The target was Activator of Hsp90 ATPase homologue 1/2-like C-terminal domain-containing protein, with this sequence: MSDPTLTDHSTTAEIHVARPPQVVWAELMHPSARWMLGMNVETDFMPGSPVTFEGHYMGREFADWGTVVAVERPRLLHFTHFSPTMGLPDVPENYHDIAITLEPDDSGTRVRVVERNIETADRAERAHALWTKALATLAGHD

The starting binder was an antibody Fv, made of a heavy variable domain (VH) and a light one (VL): VH: QVQLVQSGAEVKKPGASVKVSCKASGYSIIFDFIHWVRQAPGQGLEWMGYIILPRAITKYNEKFRGKATMTSDTSASTAYMELSSLRSDDTAVYYCARGRQGENAMDYWGQGTTVTVSS VL: DIVMTQSPSTLSASVGDRVTITCKASQDISDFLAWYQQKPGKAPKLLISDASTRQSGVPSRFSGSGSGTEFTLTISSLQPDDFATYFCQQAKDYPRTFGQGTKLEIK

A model of the two together, with the target as the first chain:
């Protein structure tokens, strides 16, 4: 099968939440927060520390991991992400880069997720749909 | 042929430690969950935690945090569990079991390692 | 922690009988449930995953059903090899938890 040319793909999803950034930040960082597609996220939120993600996706058990790159409370959470279910070697080139930003406005918080270094346009489209759903769950706490 | 082979039975005094090994053969254990499960005499099964190779990603049942330490040696295809400060109620059979990424069960189990703690 | 409760704790039956073992979860676990068989002195053996999916090599007389909080393992015609202890296990969340077991004994 002829594969398309591999290029660095990204996706952006965003939503407005009618709560202040400090409140939204606390919800994102809550130890029991499962808004992110039903997964458990474990980290100490210190730059350079590991982060793990586990749960079920499409009814199937997984555990993914990465590294915290930056945390700037209450406005930025930046980490890397690798999933062994993608069938790629565990090397830096195959990690996705995820940044979540919170920007205040007059009526609440603008939450934005950017995921970079996605392998294909099709995977970026699926990532967009998943982030859009996760953000909708976060916003339902209005 | 998938096999998980565990180290032999151990008899220990209270306060000692023990390190149980679980060696995989017949397949690559990279990215698999290696679960640890204990069974006290006449009792049911109790999940202790897992480790994933090669990054040694661990998750512990909080009941066993501080009691159990899970480590690995990827080049030897082996997972380890060390139990510290042994007490008589740590007497049990300790199993390792494989869980695969994308599956929801423990499909292959080691034969078990009996640890007996007595004075 | 999700509590898994099996019933009955002990079941006496004869070869050829149909038996049913029930497992109840303290909260909704969807279909993330496994069944294991354990014989004395042996490790558990996986029979059923995802509530109803039979593992390769498991005889068709074993079947699982259920979702949410209530699940059953059915053995349609007991064979001598089936006398063992059976455990359910939820795979919805951590810590993984097992039912207390059902000992199936020859009558």

The site lay mostly across the target's strands, where the acidic Glu42, Glu54 and Glu61 mixed with His56, Arg60, Ala63 and the aromatic Trp65 and Phe82. It also took in Pro84 and Thr85 in a helix, and the loop residues Gly59, Asp90 and Tyr95.

Binder residues are marked VH or VL below, and all others belong to the target. Numbering runs sequentially along each chain instead of following an antibody scheme. Every structure and outcome here is a computed prediction, untested in the lab.

## Round 1: VH p.Asn104Thr

VH Asn104, in CDR-H3, hydrogen-bonded to His56 and to the backbone of Gly59 and Glu61. With threonine in its place, predicted binding fell far short of the starting design's.

The variant could not be placed reliably on the target, so its contacts were unknown. Threonine branches close to the backbone and has no side-chain amide, which probably left it unable to span the same partners.

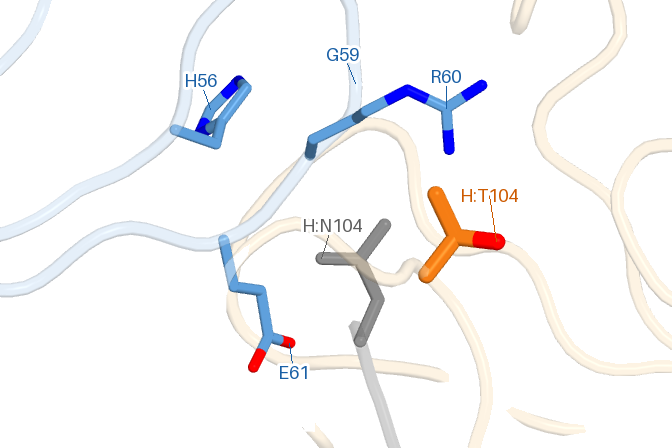
VH p.Asn104Thr near His56, Gly59, Arg60 and Glu61, with the old side chain in gray, the new one in orange and target residues in blue. Dashes in these pictures mark polar contacts in a single prediction; the description keeps to bonds found in a majority of the models.

## Round 2: VH p.Asn104Tyr

The same asparagine, bridging His56 and the nearby target backbone, became tyrosine. This binder was predicted to underperform the starting design.

Its position on the target was uncertain. Tyrosine can form hydrogen bonds, but its hydroxyl sits at the far end of a bulky ring and may have overshot the groups that asparagine reached.

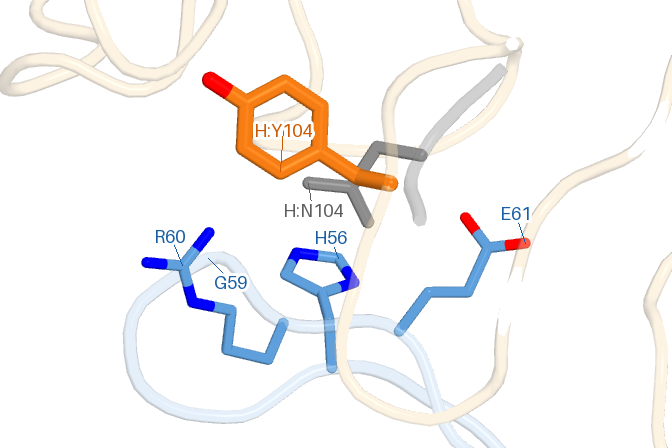
VH p.Asn104Tyr beside the target's His56, Gly59, Arg60 and Glu61.

## Round 3: VH p.Arg55Glu

In CDR-H2, VH Arg55 lay against Asp90, forming a salt bridge with it and a hydrogen bond with Tyr95. The model said that a switch to glutamate greatly weakened the starting interface.

No dependable bound arrangement emerged. The edit shortened the side chain and reversed its charge, so it likely removed the attraction to Asp90 and added repulsion.

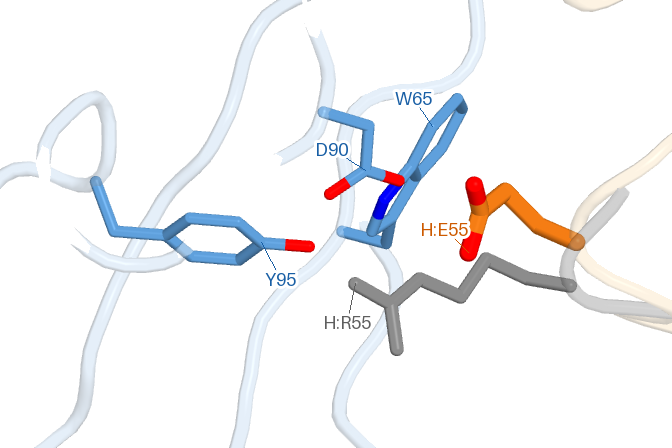
VH p.Arg55Glu with the target's Trp65, Asp90 and Tyr95.

## Round 4: VH p.Phe31Leu

Leucine replaced VH Phe31, a CDR-H1 residue nestled against Trp65, Phe82, Pro84 and Asp90. Predicted affinity fell sharply relative to the starting design.

The modelled complex was too uncertain to show new contacts. Leucine is also hydrophobic, which suggested that this patch favored the breadth and flatness of an aromatic ring.

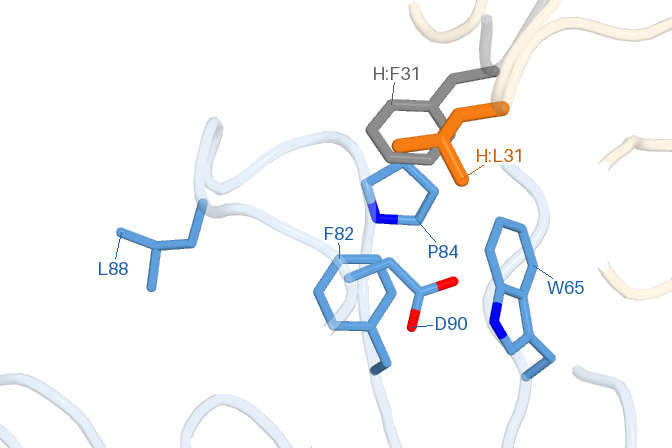
VH p.Phe31Leu among the target's Trp65, Phe82, Pro84, Leu88 and Asp90.

## Round 5: VH p.Phe33Asn

VH Phe33, also in CDR-H1, rested against Glu61 and Ala63 and was changed to asparagine. The variant's computed binding trailed far behind the starting design's.

There was no trustworthy placement to inspect. A small polar amide would plausibly cover this stretch of strand much less well than a phenyl ring.

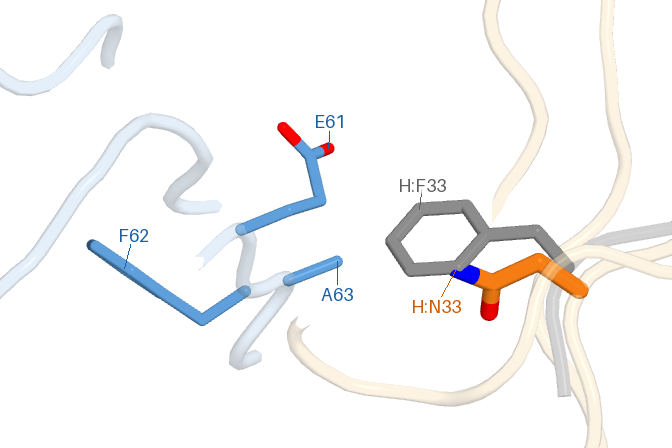
VH p.Phe33Asn, laid onto the earlier design's pose, with the target's Glu61, Phe62 and Ala63.

## Round 6: VH p.Gln101Asn

VH Gln101 in CDR-H3 hydrogen-bonded to the backbone of Ala63 and leaned on Pro84. The binder with asparagine here was predicted to underperform the starting design by a wide margin.

How it sat on the target was unresolved. Asparagine keeps the amide but is one methylene shorter, so reach was the likely problem: a strand's backbone cannot easily move to meet a shorter partner.

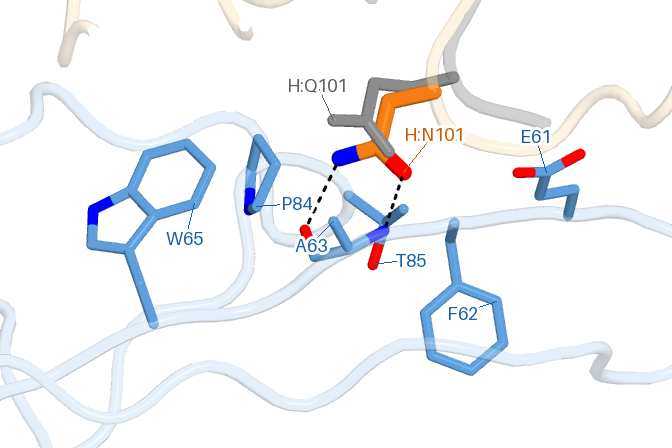
VH p.Gln101Asn near the target's Glu61, Phe62, Ala63, Trp65, Pro84 and Thr85.

## Round 7: VH p.Asn104Gln

This edit lengthened VH Asn104, the partner of His56 and the Gly59 and Glu61 backbone, to glutamine. According to the model, it weakened the interface, and the starting design remained the best design so far.

The new contacts could not be read with confidence. Taken with threonine and tyrosine, the result suggested that this position needed an amide held at asparagine's particular distance.

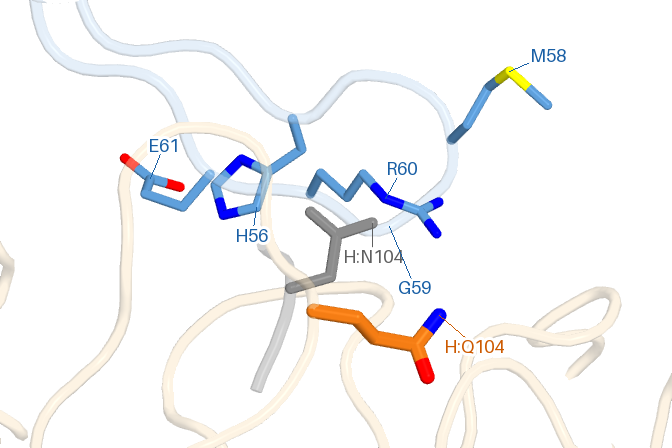
VH p.Asn104Gln with the target's His56, Met58, Gly59, Arg60 and Glu61.

## Round 8: VL p.Phe32Leu

VL Phe32, in CDR-L1, lay against His56 and Gly59 and was replaced by leucine. Predicted affinity rose sharply over the starting design's, and the edit was carried forward.

VL Leu32 kept the contact with His56 but no longer met Gly59. The contacts alone did not explain so large a gain. Perhaps the ring had crowded the stretch of target that VH Asn104 also held.

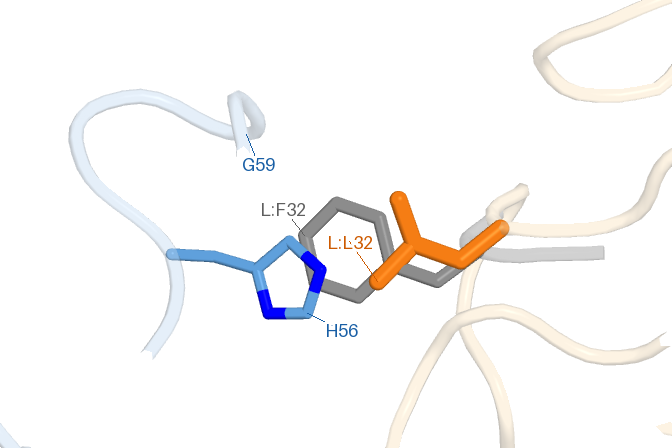
VL p.Phe32Leu beside the target's His56 and Gly59.

## Round 9: VH p.Phe31Ala

With VL Leu32 in place, alanine replaced VH Phe31, whose ring met Trp65, Phe82, Pro84 and Asp90. The variant's predicted binding lagged behind that of the best design so far.

VH Ala31 still touched Trp65 and Pro84 but lost Phe82 and Asp90. Like leucine, it apparently could not fill the ring's space. Leucine's steeper drop came in a different background, so the two could not be ranked directly.

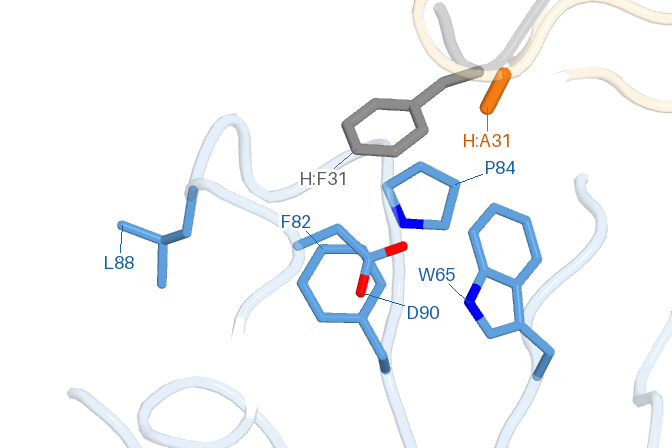
VH p.Phe31Ala among the target's Trp65, Phe82, Pro84, Leu88 and Asp90.

## Round 10: VH p.Pro54Ala

VH Pro54, in CDR-H2, only grazed Asp90 and was changed to alanine. This binder was predicted to outbind the best design so far, and the edit joined VL p.Phe32Leu.

VH Ala54 sat against Trp65. Proline restricts the backbone, and removing it may have let the loop settle onto the tryptophan's broad ring.

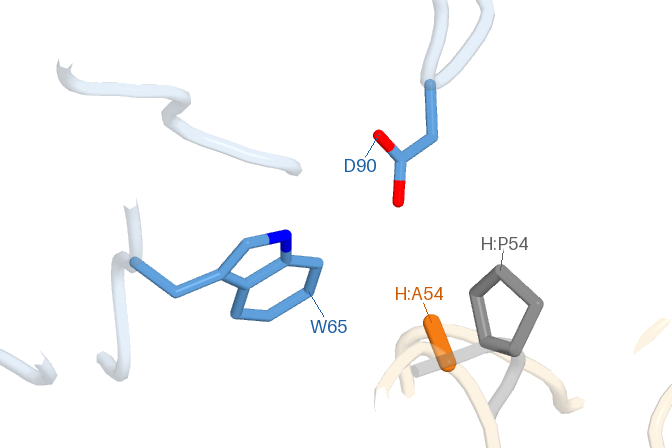
VH p.Pro54Ala with the target's Trp65 and Asp90.

## Round 11: VH p.Gly99Gln

Glutamine replaced VH Gly99, a CDR-H3 residue with no lasting contact with the target. The model said this strengthened the interface over the best design so far, so it too was kept.

VH Gln99 hydrogen-bonded to Glu61, and nearby VH Gln101 gained a contact with Thr85. An amide is a good donor for a carboxylate, and replacing a flexible glycine may also have steadied the loop.

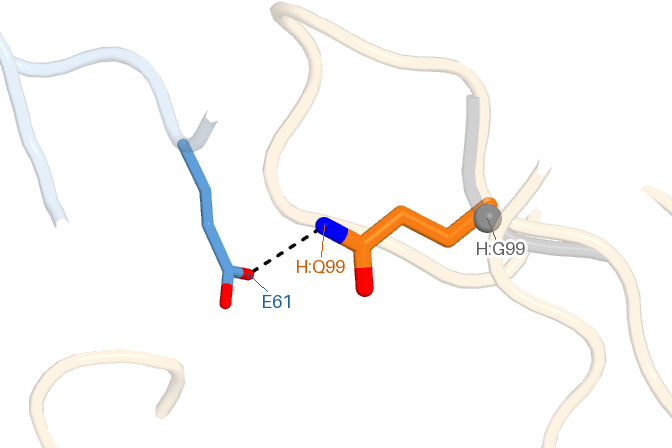
VH p.Gly99Gln near the target's Glu61.

## Round 12: VH p.Arg55Thr

VH Arg55 now touched Trp65 as well as bonding to Asp90 and Tyr95. When it became threonine, predicted affinity fell relative to the best design so far.

VH Thr55 stayed against Trp65, but the salt bridge and hydrogen bond disappeared, and VH Ala54 lost its own Trp65 contact. As with glutamate, the likely cost was giving up a long, positive side chain next to Asp90.

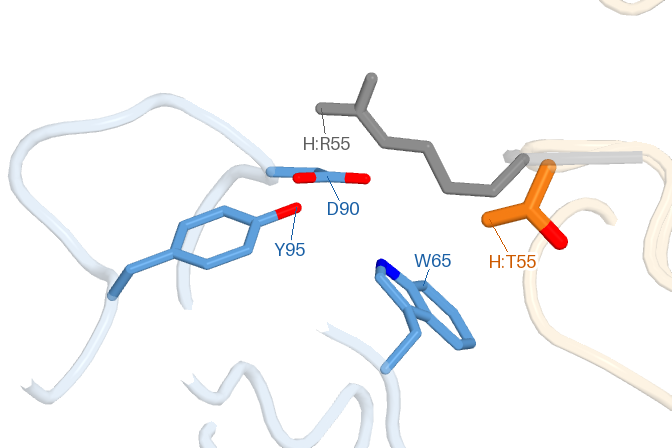
VH p.Arg55Thr with the target's Trp65, Asp90 and Tyr95.

## Round 13: VH p.Gln99Ser

Serine replaced VH Gln99, the hydrogen-bond partner of Glu61. The variant's modelled binding fell short of that of the best design so far, and glutamine stayed.

VH Ser99 made no consistent target contact. VH Gln101 also lost Thr85, and VH Glu103 lost a salt bridge with Arg60. Serine, like glycine, seemed too small to reach Glu61 and help hold CDR-H3 in place.

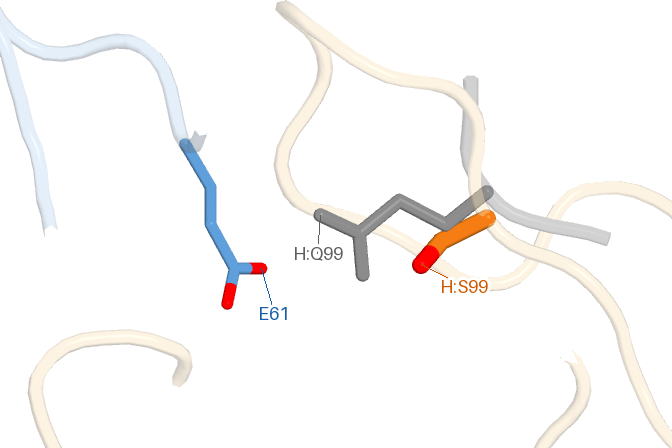
VH p.Gln99Ser near the target's Glu61.

## Round 14: VL p.Tyr94Asn

VL Tyr94, in CDR-L3, lay across Glu54 and Glu61 and hydrogen-bonded to the latter. The binder with asparagine here was predicted to roughly match the best design so far, and the edit was not carried forward.

VL Asn94 had no stable hold on the target, and the salt bridge from VH Glu103 to Arg60 was lost. Meanwhile, Glu54 gained a hydrogen bond from VH Tyr50 and a salt bridge from VH Lys59, which may have offset the losses.

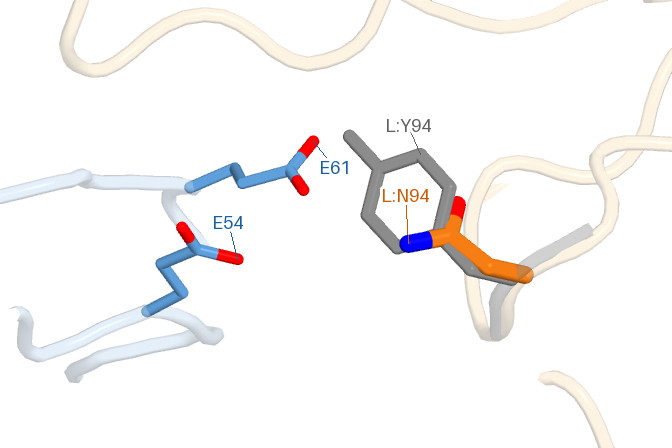
VL p.Tyr94Asn beside the target's Glu54 and Glu61.

## The resulting design

The top-ranked variant combined VL p.Phe32Leu + VH p.Pro54Ala + VH p.Gly99Gln. It was predicted to bind far better than the start, with a confidently modelled interface.

Its sequence was: VH: QVQLVQSGAEVKKPGASVKVSCKASGYSIIFDFIHWVRQAPGQGLEWMGYIILARAITKYNEKFRGKATMTSDTSASTAYMELSSLRSDDTAVYYCARQRQGENAMDYWGQGTTVTVSS VL: DIVMTQSPSTLSASVGDRVTITCKASQDISDLLAWYQQKPGKAPKLLISDASTRQSGVPSRFSGSGSGTEFTLTISSLQPDDFATYFCQQAKDYPRTFGQGTKLEIK

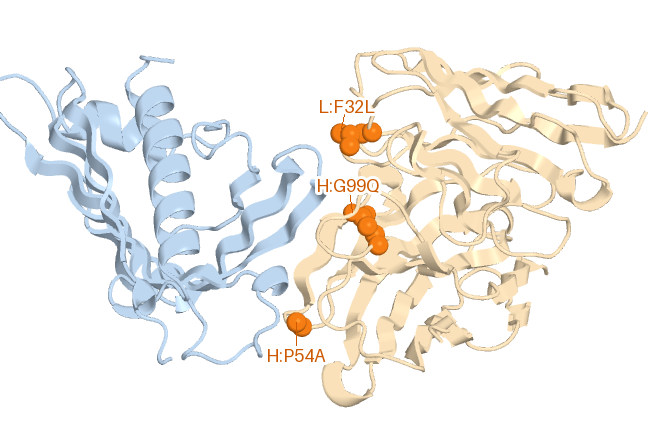
The whole final complex, with the target in pale blue, the binder in pale orange and the side chains that differ from the start as orange spheres.

## What this target wants from a binder

Along the target's His56 to Ala63 stretch, the predictions favored amides of well-matched length: VH Asn104 for His56 and the neighboring backbone, VH Gln101 for the Ala63 backbone, and VH Gln99 for Glu61. They also favored an aromatic ring at VH 33, but leucine over phenylalanine at VL 32, beside His56.

Around Trp65, Phe82, Pro84 and Asp90, they favored phenylalanine at VH 31, alanine over proline at VH 54, and a long, positive arginine at VH 55. VL 94 looked more forgiving, although only asparagine was tried in place of its tyrosine.

The edits to avoid, by these predictions, were shrinking the rings at VH 31 and 33, removing or reversing the charge at VH 55, and altering the reach of the CDR-H3 amides, where even a single methylene mattered at VH 101 and 104.